# Designing a minibinder against the cysteine protease YraA

This site on the cysteine protease YraA poses a problem of mixed chemistry. Acidic side chains and a few arginines lie among aromatic rings, prolines and alanines, many of them on loops. Covering nonpolar surface generally favors binding, but stripping water from a charged group is costly unless it finds a new partner, and a binder has to balance the two.

The target sequence is: MAAKILLVTGDAAESLEVLYPYQRLREEGYEVQIAAPSRKTLRLVVHDFEEGFDTYTEKPGYTLPADLAFSEVDPGQYAALVIPGGRAPEYLRNDPELRKICKAFFDADKPVAQICHGPLLTAAVGGLSGRRVTAYPALEPDMQAAGAEYQDAEVVVDGTLISSRAWPDHPAWMREFLAVLRVKAPVV

The starting binder, 63 residues long, is: GPVPYSGSLIFQIKSPRLRREYRRELKEVMKEINRKYHGNAMSEQKMRDFMKEEAKVYRKYLQ

Predicted structure:
């Protein structure tokens, strides 16, 4: 039976941070299911640089159907969790069903891959106390407030918790996540 | 358009004067990054440099 991976996201998630792990993990033989607050076509974004702005901008990105709503998720059916960034984690972290899902993966010590602003969710559920992590660099104070040791690196592996900063770090992020998956949740 | 990102950092700087100084310094970082890298905002090196320089700026205001 193919191991299933849950990807939790929503509107305004970063397109690359959703689609890269989605395709990369399926390339390795995993089934990846996308959960969101409701069954709908998600409207992702692209975070980009444009002249004249003091920070990066947000443009409309791809659309992507959600496979199921958070209320339909049974965490016991999944071997691992992926938490993309973008703006979605800002509001997703307050979703009570998603918080229960996220906590279940930590309680079971299942692999969790998080990137960019995704750690706002894992911070909210209390999963980062005493953990080594990275995140989008502007979140260092948020990581510290959650009791984590923040490290500025393209990937940080703390047992079954794999963190990266932003889409340029994708190769290292999935390399290390897959290394953990090959031990904890092999394809067959 | 521009997204004031992770408003937590901006909101966590409690002094309005220090928030204005932070925004000004971040603006200078972006000017330098744009001068160093022409055009394409999706450049990996541009994003890496921005993340590194942004972190230096906000750490000055977290103490």
């Amino acid at each position: 039976m193919a191991a299933k991976i849950l990807l939790v996201t929503g509107d305004a998630a970063e397109s690359l941070e959703v689609l890269y792990p989605y395709q990369r993990l399926r390339e390795e033989g995993y089934e990846v299911q996308i959960a969101a607050p409701s069954r709908k076509t998600l409207r992702l974004v692209v975070h980009d640089f444009e002249e004249g702005f003091d920070t990066y901008t947000e443009k409309p990105g791809y659309t992507l159907p959600a496979d199921l709503a958070f209320s339909e998720v049974d965490p016991g059916q999944y071997a691992a969790l992926v938490i993309p960034g973008g703006r979605a984690p800002e509001y997703l972290r307050n979703d009570p069903e998603l918080r229960k899902i996220c906590k279940a993966f930590f309680d079971a010590d299942k692999p969790v891959a998080q990137i960019c602003h995704g750690p706002l969710l894992t911070a909210a559920v209390g999963g980062l106390s005493g953990r080594r992590v990275t995140a989008y660099p502007a979140l260092e104070p948020d990581m510290q407030a959650a009791g984590a040791e923040y490290q500025d690196a393209e990937v940080v592996v703390d047992g079954t918790l794999i963190s990266s900063r932003a889409w340029p770090d994708h190769p290292a992020w999935m390399r290390e996540f897959l290394a953990v998956l090959r031990v904890k949740a092999p394809v067959v | 358009g521009p997204v004031p990102y992770s408003g937590s950092l901006i909101f966590q700087i409690k002094s309005p004067r220090l928030r204005r100084e932070y925004r000004r310094e971040l603006k200078e970082v972006m000017k330098e990054i744009n001068r160093k890298y022409h055009g394409n905002a999706m450049s990996e090196q541009k994003m890496r440099d921005f993340m590194k320089e942004e972190a230096k700026v906000y750490r000055k205001y977290l103490q």

All structures and binding effects here are computed rather than measured, and they may be mistaken. Each variant is made from the current lead, the best design so far, and compared with it. The first lead is the starting binder, which has an N-terminal loop and two helices but no reliably predicted position on the target.

## 1. Binder Gly1

Assuming the binder acquires serine in place of Gly1, the complex is predicted to be about as stable as before. The mutation adds a small polar side chain at the tip of the N-terminal loop. Neither version docks convincingly, and the lead stays as it is.

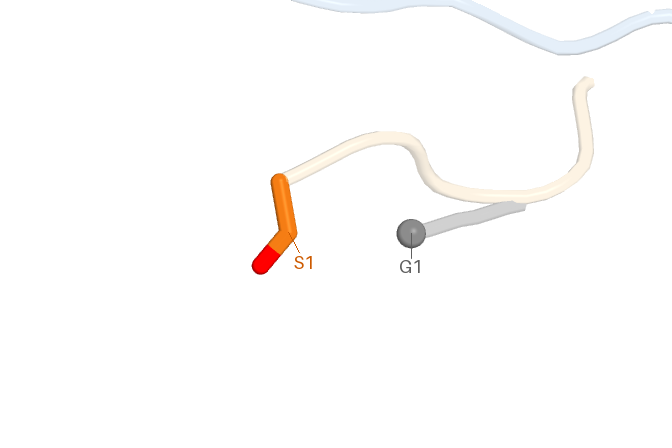
Serine (orange) in place of binder Gly1 (gray), with the old binder laid onto the new pose and no target residue (blue in other close-ups) near enough to draw. The close-ups each come from a single predicted structure, whose polar contacts are dashed; the text goes by what most predictions agree on, which may be fewer bonds.

## 2. Binder Val3 and Tyr58

Carrying phenylalanine in place of Val3 and arginine in place of Tyr58, the binder is expected to be weaker than the current lead. The loop gains an aromatic ring, while the second helix trades one for a positive charge. Without a dependable pose or a separate test of each, neither mutation can be singled out, and both are dropped.

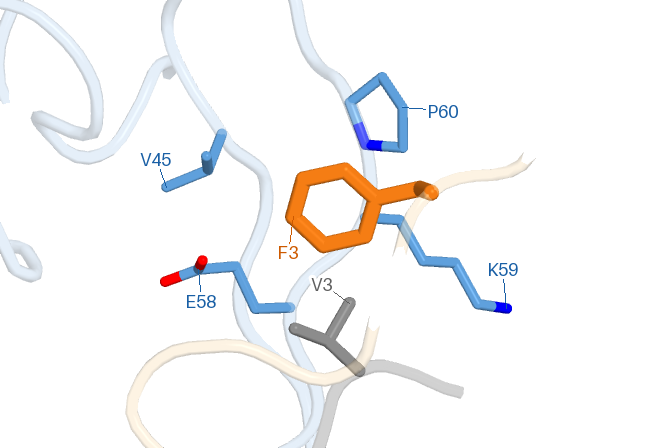
Phenylalanine in place of binder Val3, with the old binder laid onto the new pose beside target Val45, Glu58, Lys59 and Pro60.

## 3. Binder Ala41

If tyrosine is introduced in place of Ala41, binding is predicted to weaken. A large ring replaces a methyl group in the loop between the helices. The binder's placement remains uncertain, so contacts cannot explain the loss. Alanine stays.

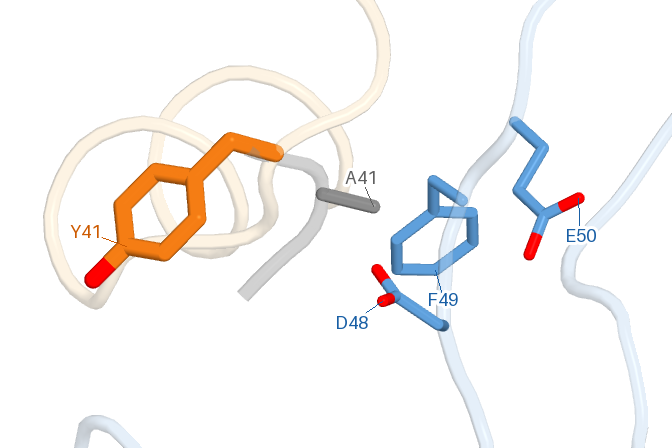
Tyrosine in place of binder Ala41, with target Asp48, Phe49 and Glu50.

## 4. Binder Lys27

With isoleucine in place of Lys27, the modelled complex seems more loosely bound. The first helix exchanges a flexible, charged side chain for a branched, nonpolar one. Neither form has a trustworthy interface to interpret, and lysine is kept.

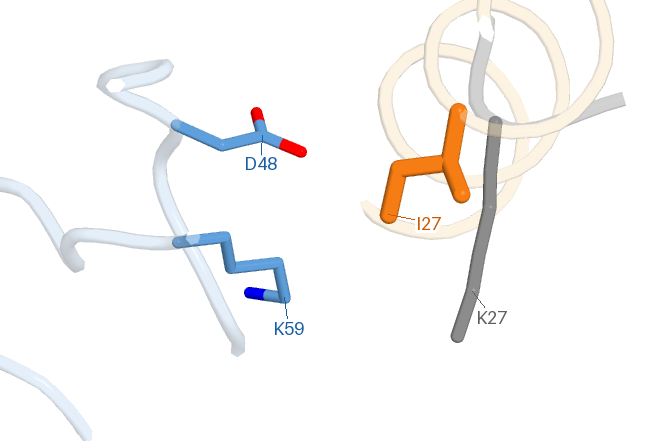
Isoleucine in place of binder Lys27, with the old binder laid onto the new pose beside target Asp48 and Lys59.

## 5. Binder Leu9

As a variant of the current lead, the design with valine in place of Leu9 is predicted to be a weaker binder. This loop residue stays nonpolar but becomes shorter and branches nearer the backbone. Lost reach may matter, though no firm pose supports that inference. Leucine remains.

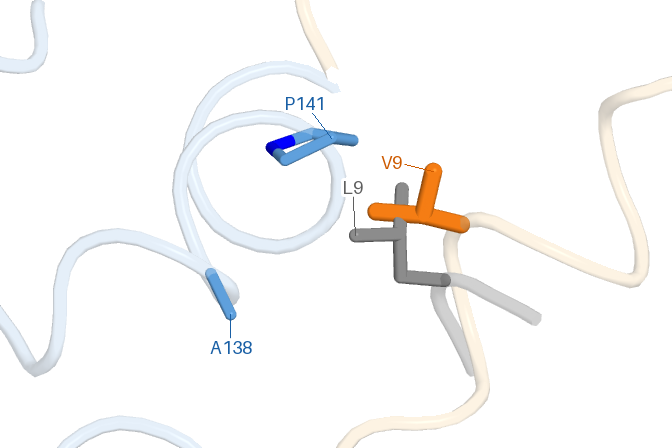
Valine in place of binder Leu9, with target Ala138 and Pro141.

## 6. Binder Pro2

The computed binding outcome for valine in place of Pro2, compared with the current lead, is a wash. Removing proline's ring frees the backbone near the N-terminus, but the binder still finds no definite seat. The mutation is not carried forward.

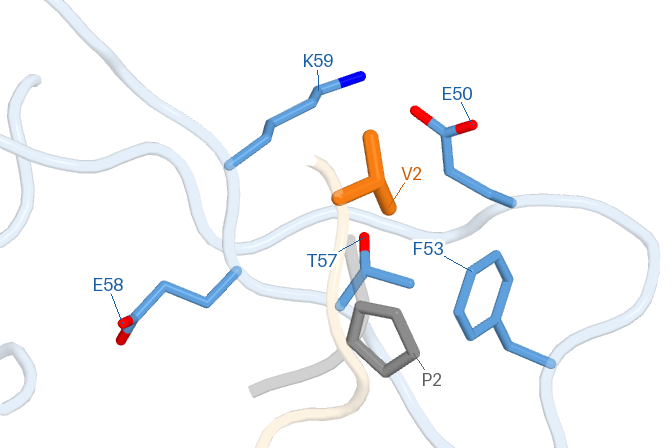
Valine in place of binder Pro2, with the old binder laid onto the new pose beside target Glu50, Phe53, Thr57, Glu58 and Lys59.

## 7. Binder Met51

Assuming the binder acquires tyrosine in place of Met51, the complex is expected to be less stable. A rigid ring replaces a pliable chain on the second helix and may be harder to accommodate, although the docking is too uncertain to tell. Methionine is retained.

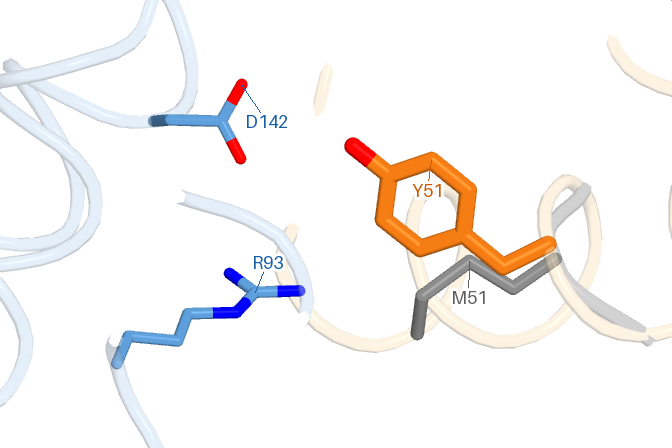
Tyrosine in place of binder Met51, with the old binder laid onto the new pose beside target Arg93 and Asp142.

## 8. Binder Met47

Carrying glycine in place of Met47, the binder is predicted to be weaker than the current lead. Glycine removes a nonpolar side chain from the second helix and also tends to destabilize helices. Either effect could contribute, but there are no reliable contacts to consult. The lead is unchanged.

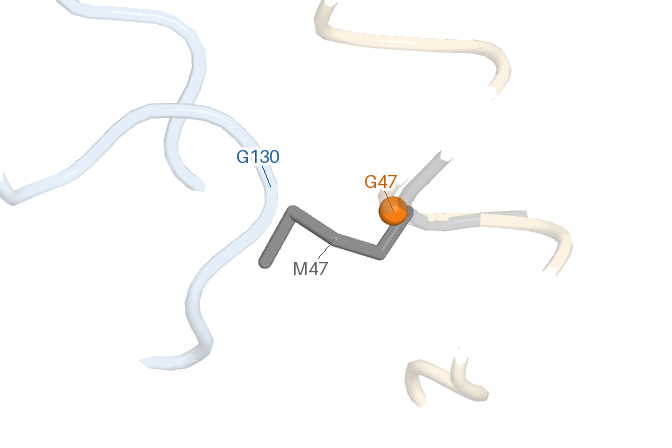
Glycine in place of binder Met47, with the old binder laid onto the new pose beside target Gly130.

## 9. Binder Gly1 and Met30

If serine is introduced in place of Gly1 and arginine in place of Met30, modelled binding weakens. The serine alone makes little difference in variant 1, which points to the arginine, a charge replacing a nonpolar residue on the first helix. The pose is still unresolved, and neither mutation is kept.

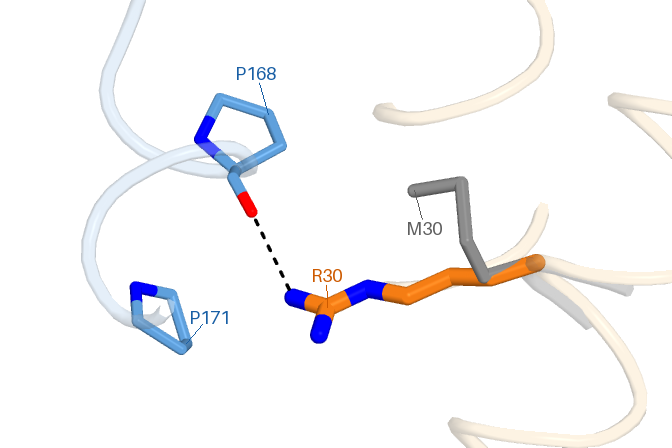
Arginine in place of binder Met30, with the old binder laid onto the new pose beside target Pro168 and Pro171.

## 10. Binder Tyr58

With methionine in place of Tyr58, the predicted complex seems far more tightly bound. The binder now takes up a well-defined position, with Met58 on its second helix resting against target Ala138 and Pro141.

Those two residues offer a small nonpolar surface. A slender, flexible methionine can plausibly mold itself to it, whereas tyrosine's ring may keep the helix from settling. This variant becomes the current lead.

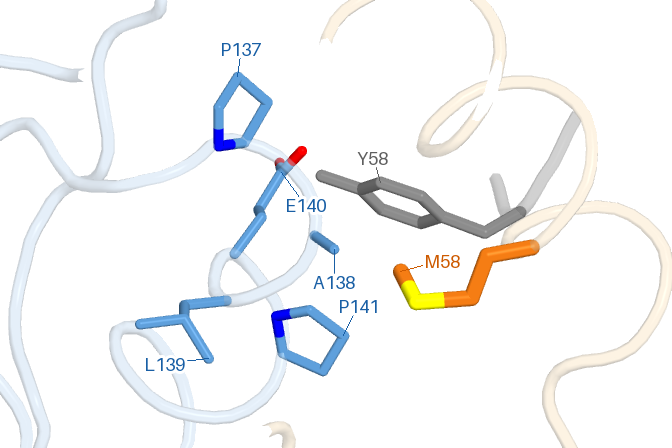
Methionine in place of binder Tyr58, with target Pro137, Ala138, Leu139, Glu140 and Pro141.

## 11. Binder Gly1 and Met58

As a variant of the current lead, the design with arginine in place of Gly1 and tryptophan in place of Met58 is predicted to be a far weaker binder. In the lead, Gly1 only grazes target Glu58, while binder Met58 lies against target Ala138 and Pro141. The variant no longer docks in a defined way.

Tryptophan is the likelier cause, since tyrosine also fares poorly at this position and both are bulky aromatics. The arginine is not tested alone, however, and may contribute. Both mutations are discarded.

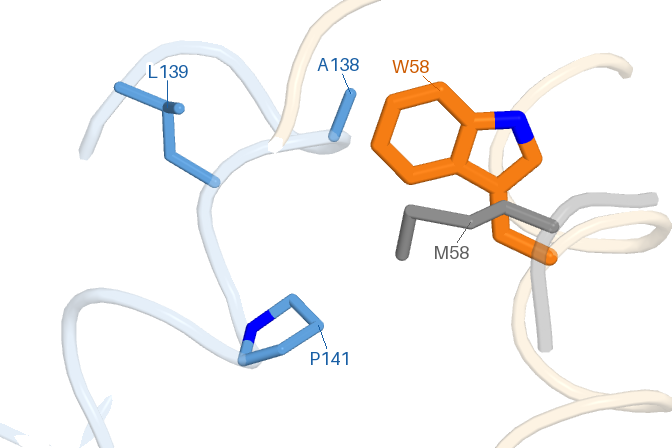
Tryptophan in place of binder Met58, with target Ala138, Leu139 and Pro141.

## 12. Binder Leu9

The predicted binding outcome for histidine in place of Leu9, set against the current lead, is a loss. Leucine contacts target Arg93 and Leu120. Histidine keeps Leu120 but meets Glu90 instead of Arg93, and the hydrogen bond from its backbone to target Asp142 survives. Elsewhere, binder Met51 loses contact with target Arg165.

Because the backbone bond persists, the cost probably lies in side-chain fit. A polar ring may suit target Leu120 and the hydrocarbon stem of Arg93 less well than leucine does. Leu9 stays.

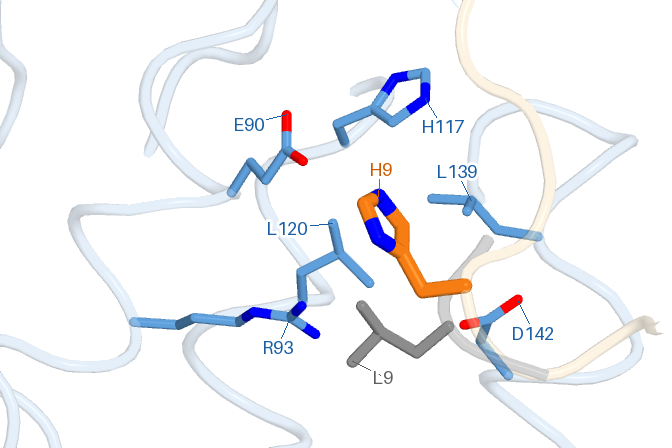
Histidine in place of binder Leu9, with target Glu90, Arg93, His117, Leu120, Leu139 and Asp142.

## 13. Binder Glu44 and Leu62

Assuming the binder acquires aspartate in place of Glu44 and lysine in place of Leu62, the complex is computed to be far less stable. These residues sit at opposite ends of the second helix, Glu44 against target Trp167 and Pro168, and Leu62 against target Pro141. After the mutations, the binder cannot be placed with confidence.

Aspartate keeps the charge but is one carbon shorter, so it may not reach the tryptophan. Lysine brings a charge to a nonpolar contact. Either or both could unseat the helix, and neither is adopted.

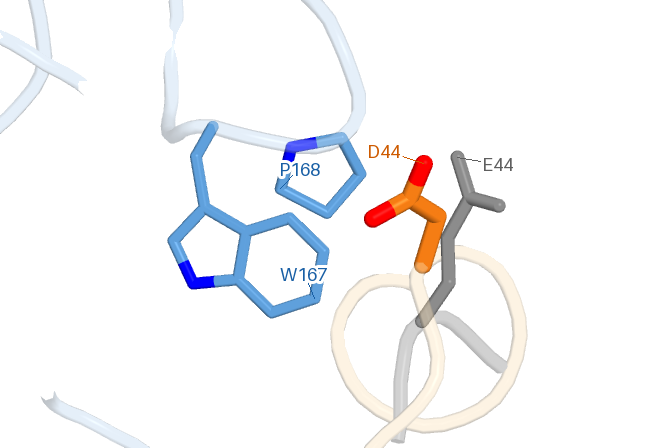
Aspartate in place of binder Glu44, with the variant laid onto the earlier design's pose beside target Trp167 and Pro168.

## 14. Binder Asn34 and Ala55

Carrying leucine in place of Asn34 and glutamate in place of Ala55, the binder is expected to be far weaker than the current lead. Asn34, on the first helix, has no consistent target partner, whereas Ala55, on the second, sits against target Pro137. The variant loses its clear docking position.

Glutamate may crowd a space suited to a methyl group, while adding negative charge to an already acidic region. An effect of the leucine cannot be excluded. The lead keeps both original residues.

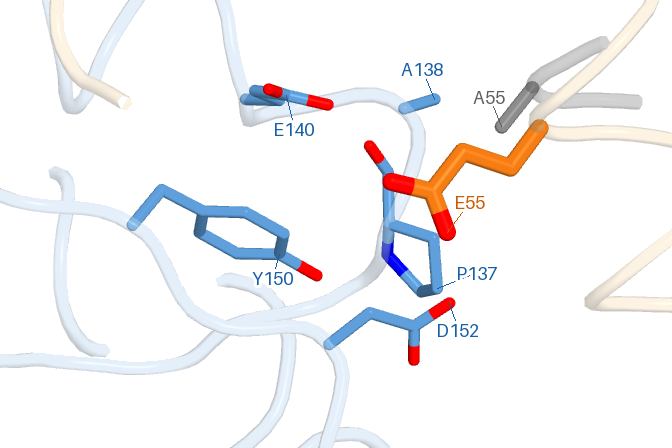
Glutamate in place of binder Ala55, with the variant laid onto the earlier design's pose beside target Pro137, Ala138, Glu140, Tyr150 and Asp152.

## 15. Binder Asn34 and Met42

If histidine is introduced in place of Asn34 and serine in place of Met42, binding is predicted to improve greatly. Where asparagine makes no lasting contact, His34 lies against target Phe49, Glu50 and Glu51 and hydrogen bonds to the Glu51 backbone. Position 42, in the loop between the helices, has no steady hold on the target before or after.

Other contacts shift too. Binder Tyr5 gains a hydrogen bond to target Arg87, and binder Ser43 meets target Trp167. Binder Pro2 leaves target Phe53, while binder Lys27 and Met30 leave target Asp54.

Histidine offers both a flat packing surface and a hydrogen-bonding group, which plausibly suits this aromatic and polar target loop. Serine could help indirectly through the binder's own loop, so the gain belongs to the pair. Both enter the current lead.

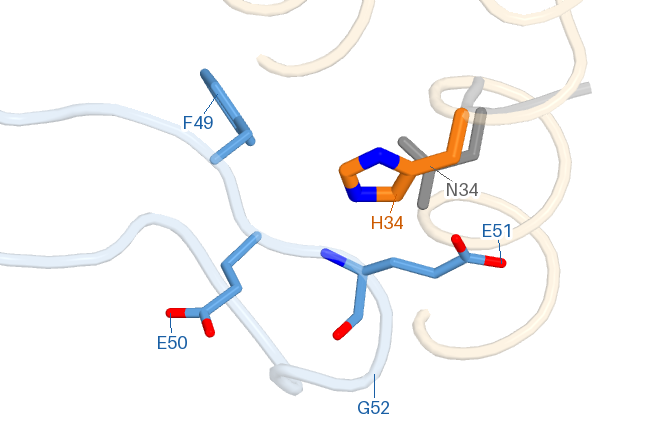
Histidine in place of binder Asn34, with target Phe49, Glu50, Glu51 and Gly52.

## 16. Binder Tyr5 and Gly7

With phenylalanine in place of Tyr5 and serine in place of Gly7, the modelled complex seems far more loosely bound. Tyr5 rests on target Arg87, hydrogen bonds to Arg87 and Glu90, and bonds through its backbone to Thr55. Phe5, lacking the hydroxyl, instead nestles among target His47, Tyr56, Arg87 and His117, pairing its backbone with that of Tyr56. Binder Gly7 brushes target His117, Leu120 and Leu139, but Ser7 has no regular partner.

Binder Ser6 also loses its backbone hydrogen bond to target His117, and binder Ser8 and Leu9 lose their bonds to target Asp142. New contacts from binder Pro2 to target Glu50, Thr57 and Lys59 apparently do not compensate. The missing hydroxyl, the loss of glycine's flexibility or both may rearrange the loop. Neither mutation is kept.

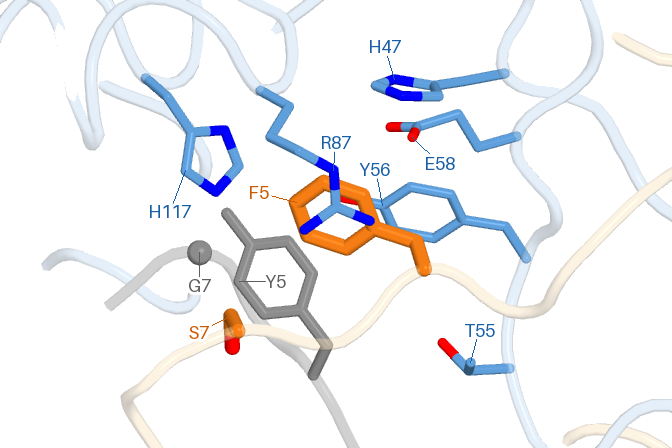
Phenylalanine in place of binder Tyr5 and serine in place of Gly7, with the old binder laid onto the new pose beside target His47, Thr55, Tyr56, Glu58, Arg87 and His117.

## The resulting design

The best design overall is variant 15, which is predicted to bind far better than the start and has a confidently modelled interface. It carries histidine in place of Asn34, serine in place of Met42 and methionine in place of Tyr58.

Its sequence is: GPVPYSGSLIFQIKSPRLRREYRRELKEVMKEIHRKYHGNASSEQKMRDFMKEEAKVMRKYLQ

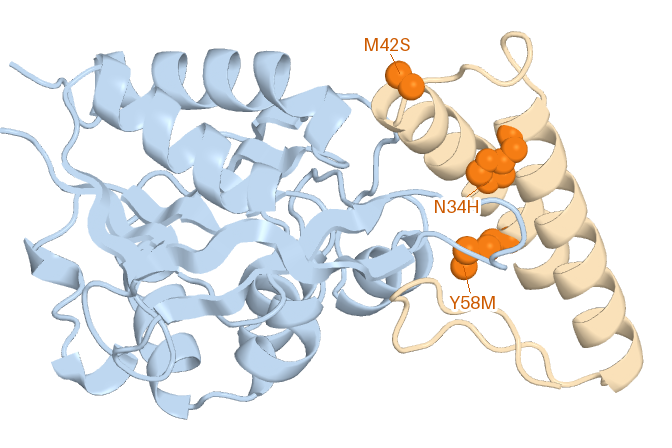
The whole final complex, with the target in pale blue, the binder in pale orange and the side chains that differ from the start as orange spheres.

## What YraA wants from a binder

The predictions favor a second helix that fits closely over the target's prolines and aromatic rings. The clearest preference is for flexible, nonpolar methionine at binder position 58, against target Ala138. Nearby, small Ala55 and nonpolar Leu62 cover target Pro137 and Pro141. Binder Glu44 and Met47 reach target Trp167 and Pro168, binder Phe50 meets target Phe49 and Tyr56, and binder Met51 lies on target Tyr136, Pro137 and Arg165. Salt bridges from binder Arg48 and Arg59 to target Asp169 and Glu140 accompany this packing, though no variant tests them.

On the first helix, the models favor nonpolar Met30 beside target Phe49, and His34 against the target loop from Phe49 to Glu51, with Ser42 accompanying it in the binder's connecting loop. In the N-terminal loop, they favor keeping Tyr5 and Gly7 together, hydrogen bonds to target Arg87, Glu90, His117 and Asp142, and a full-length leucine at position 9.

The predictions argue against tyrosine at binder positions 41, 51 and 58, isoleucine at 27, glycine at 47, and valine or histidine at 9. More tentatively, because the evidence comes from paired mutations, they disfavor tryptophan at 58, a shorter side chain at 44, loss of the hydroxyl at 5, and new charges at 30, 55 or 62.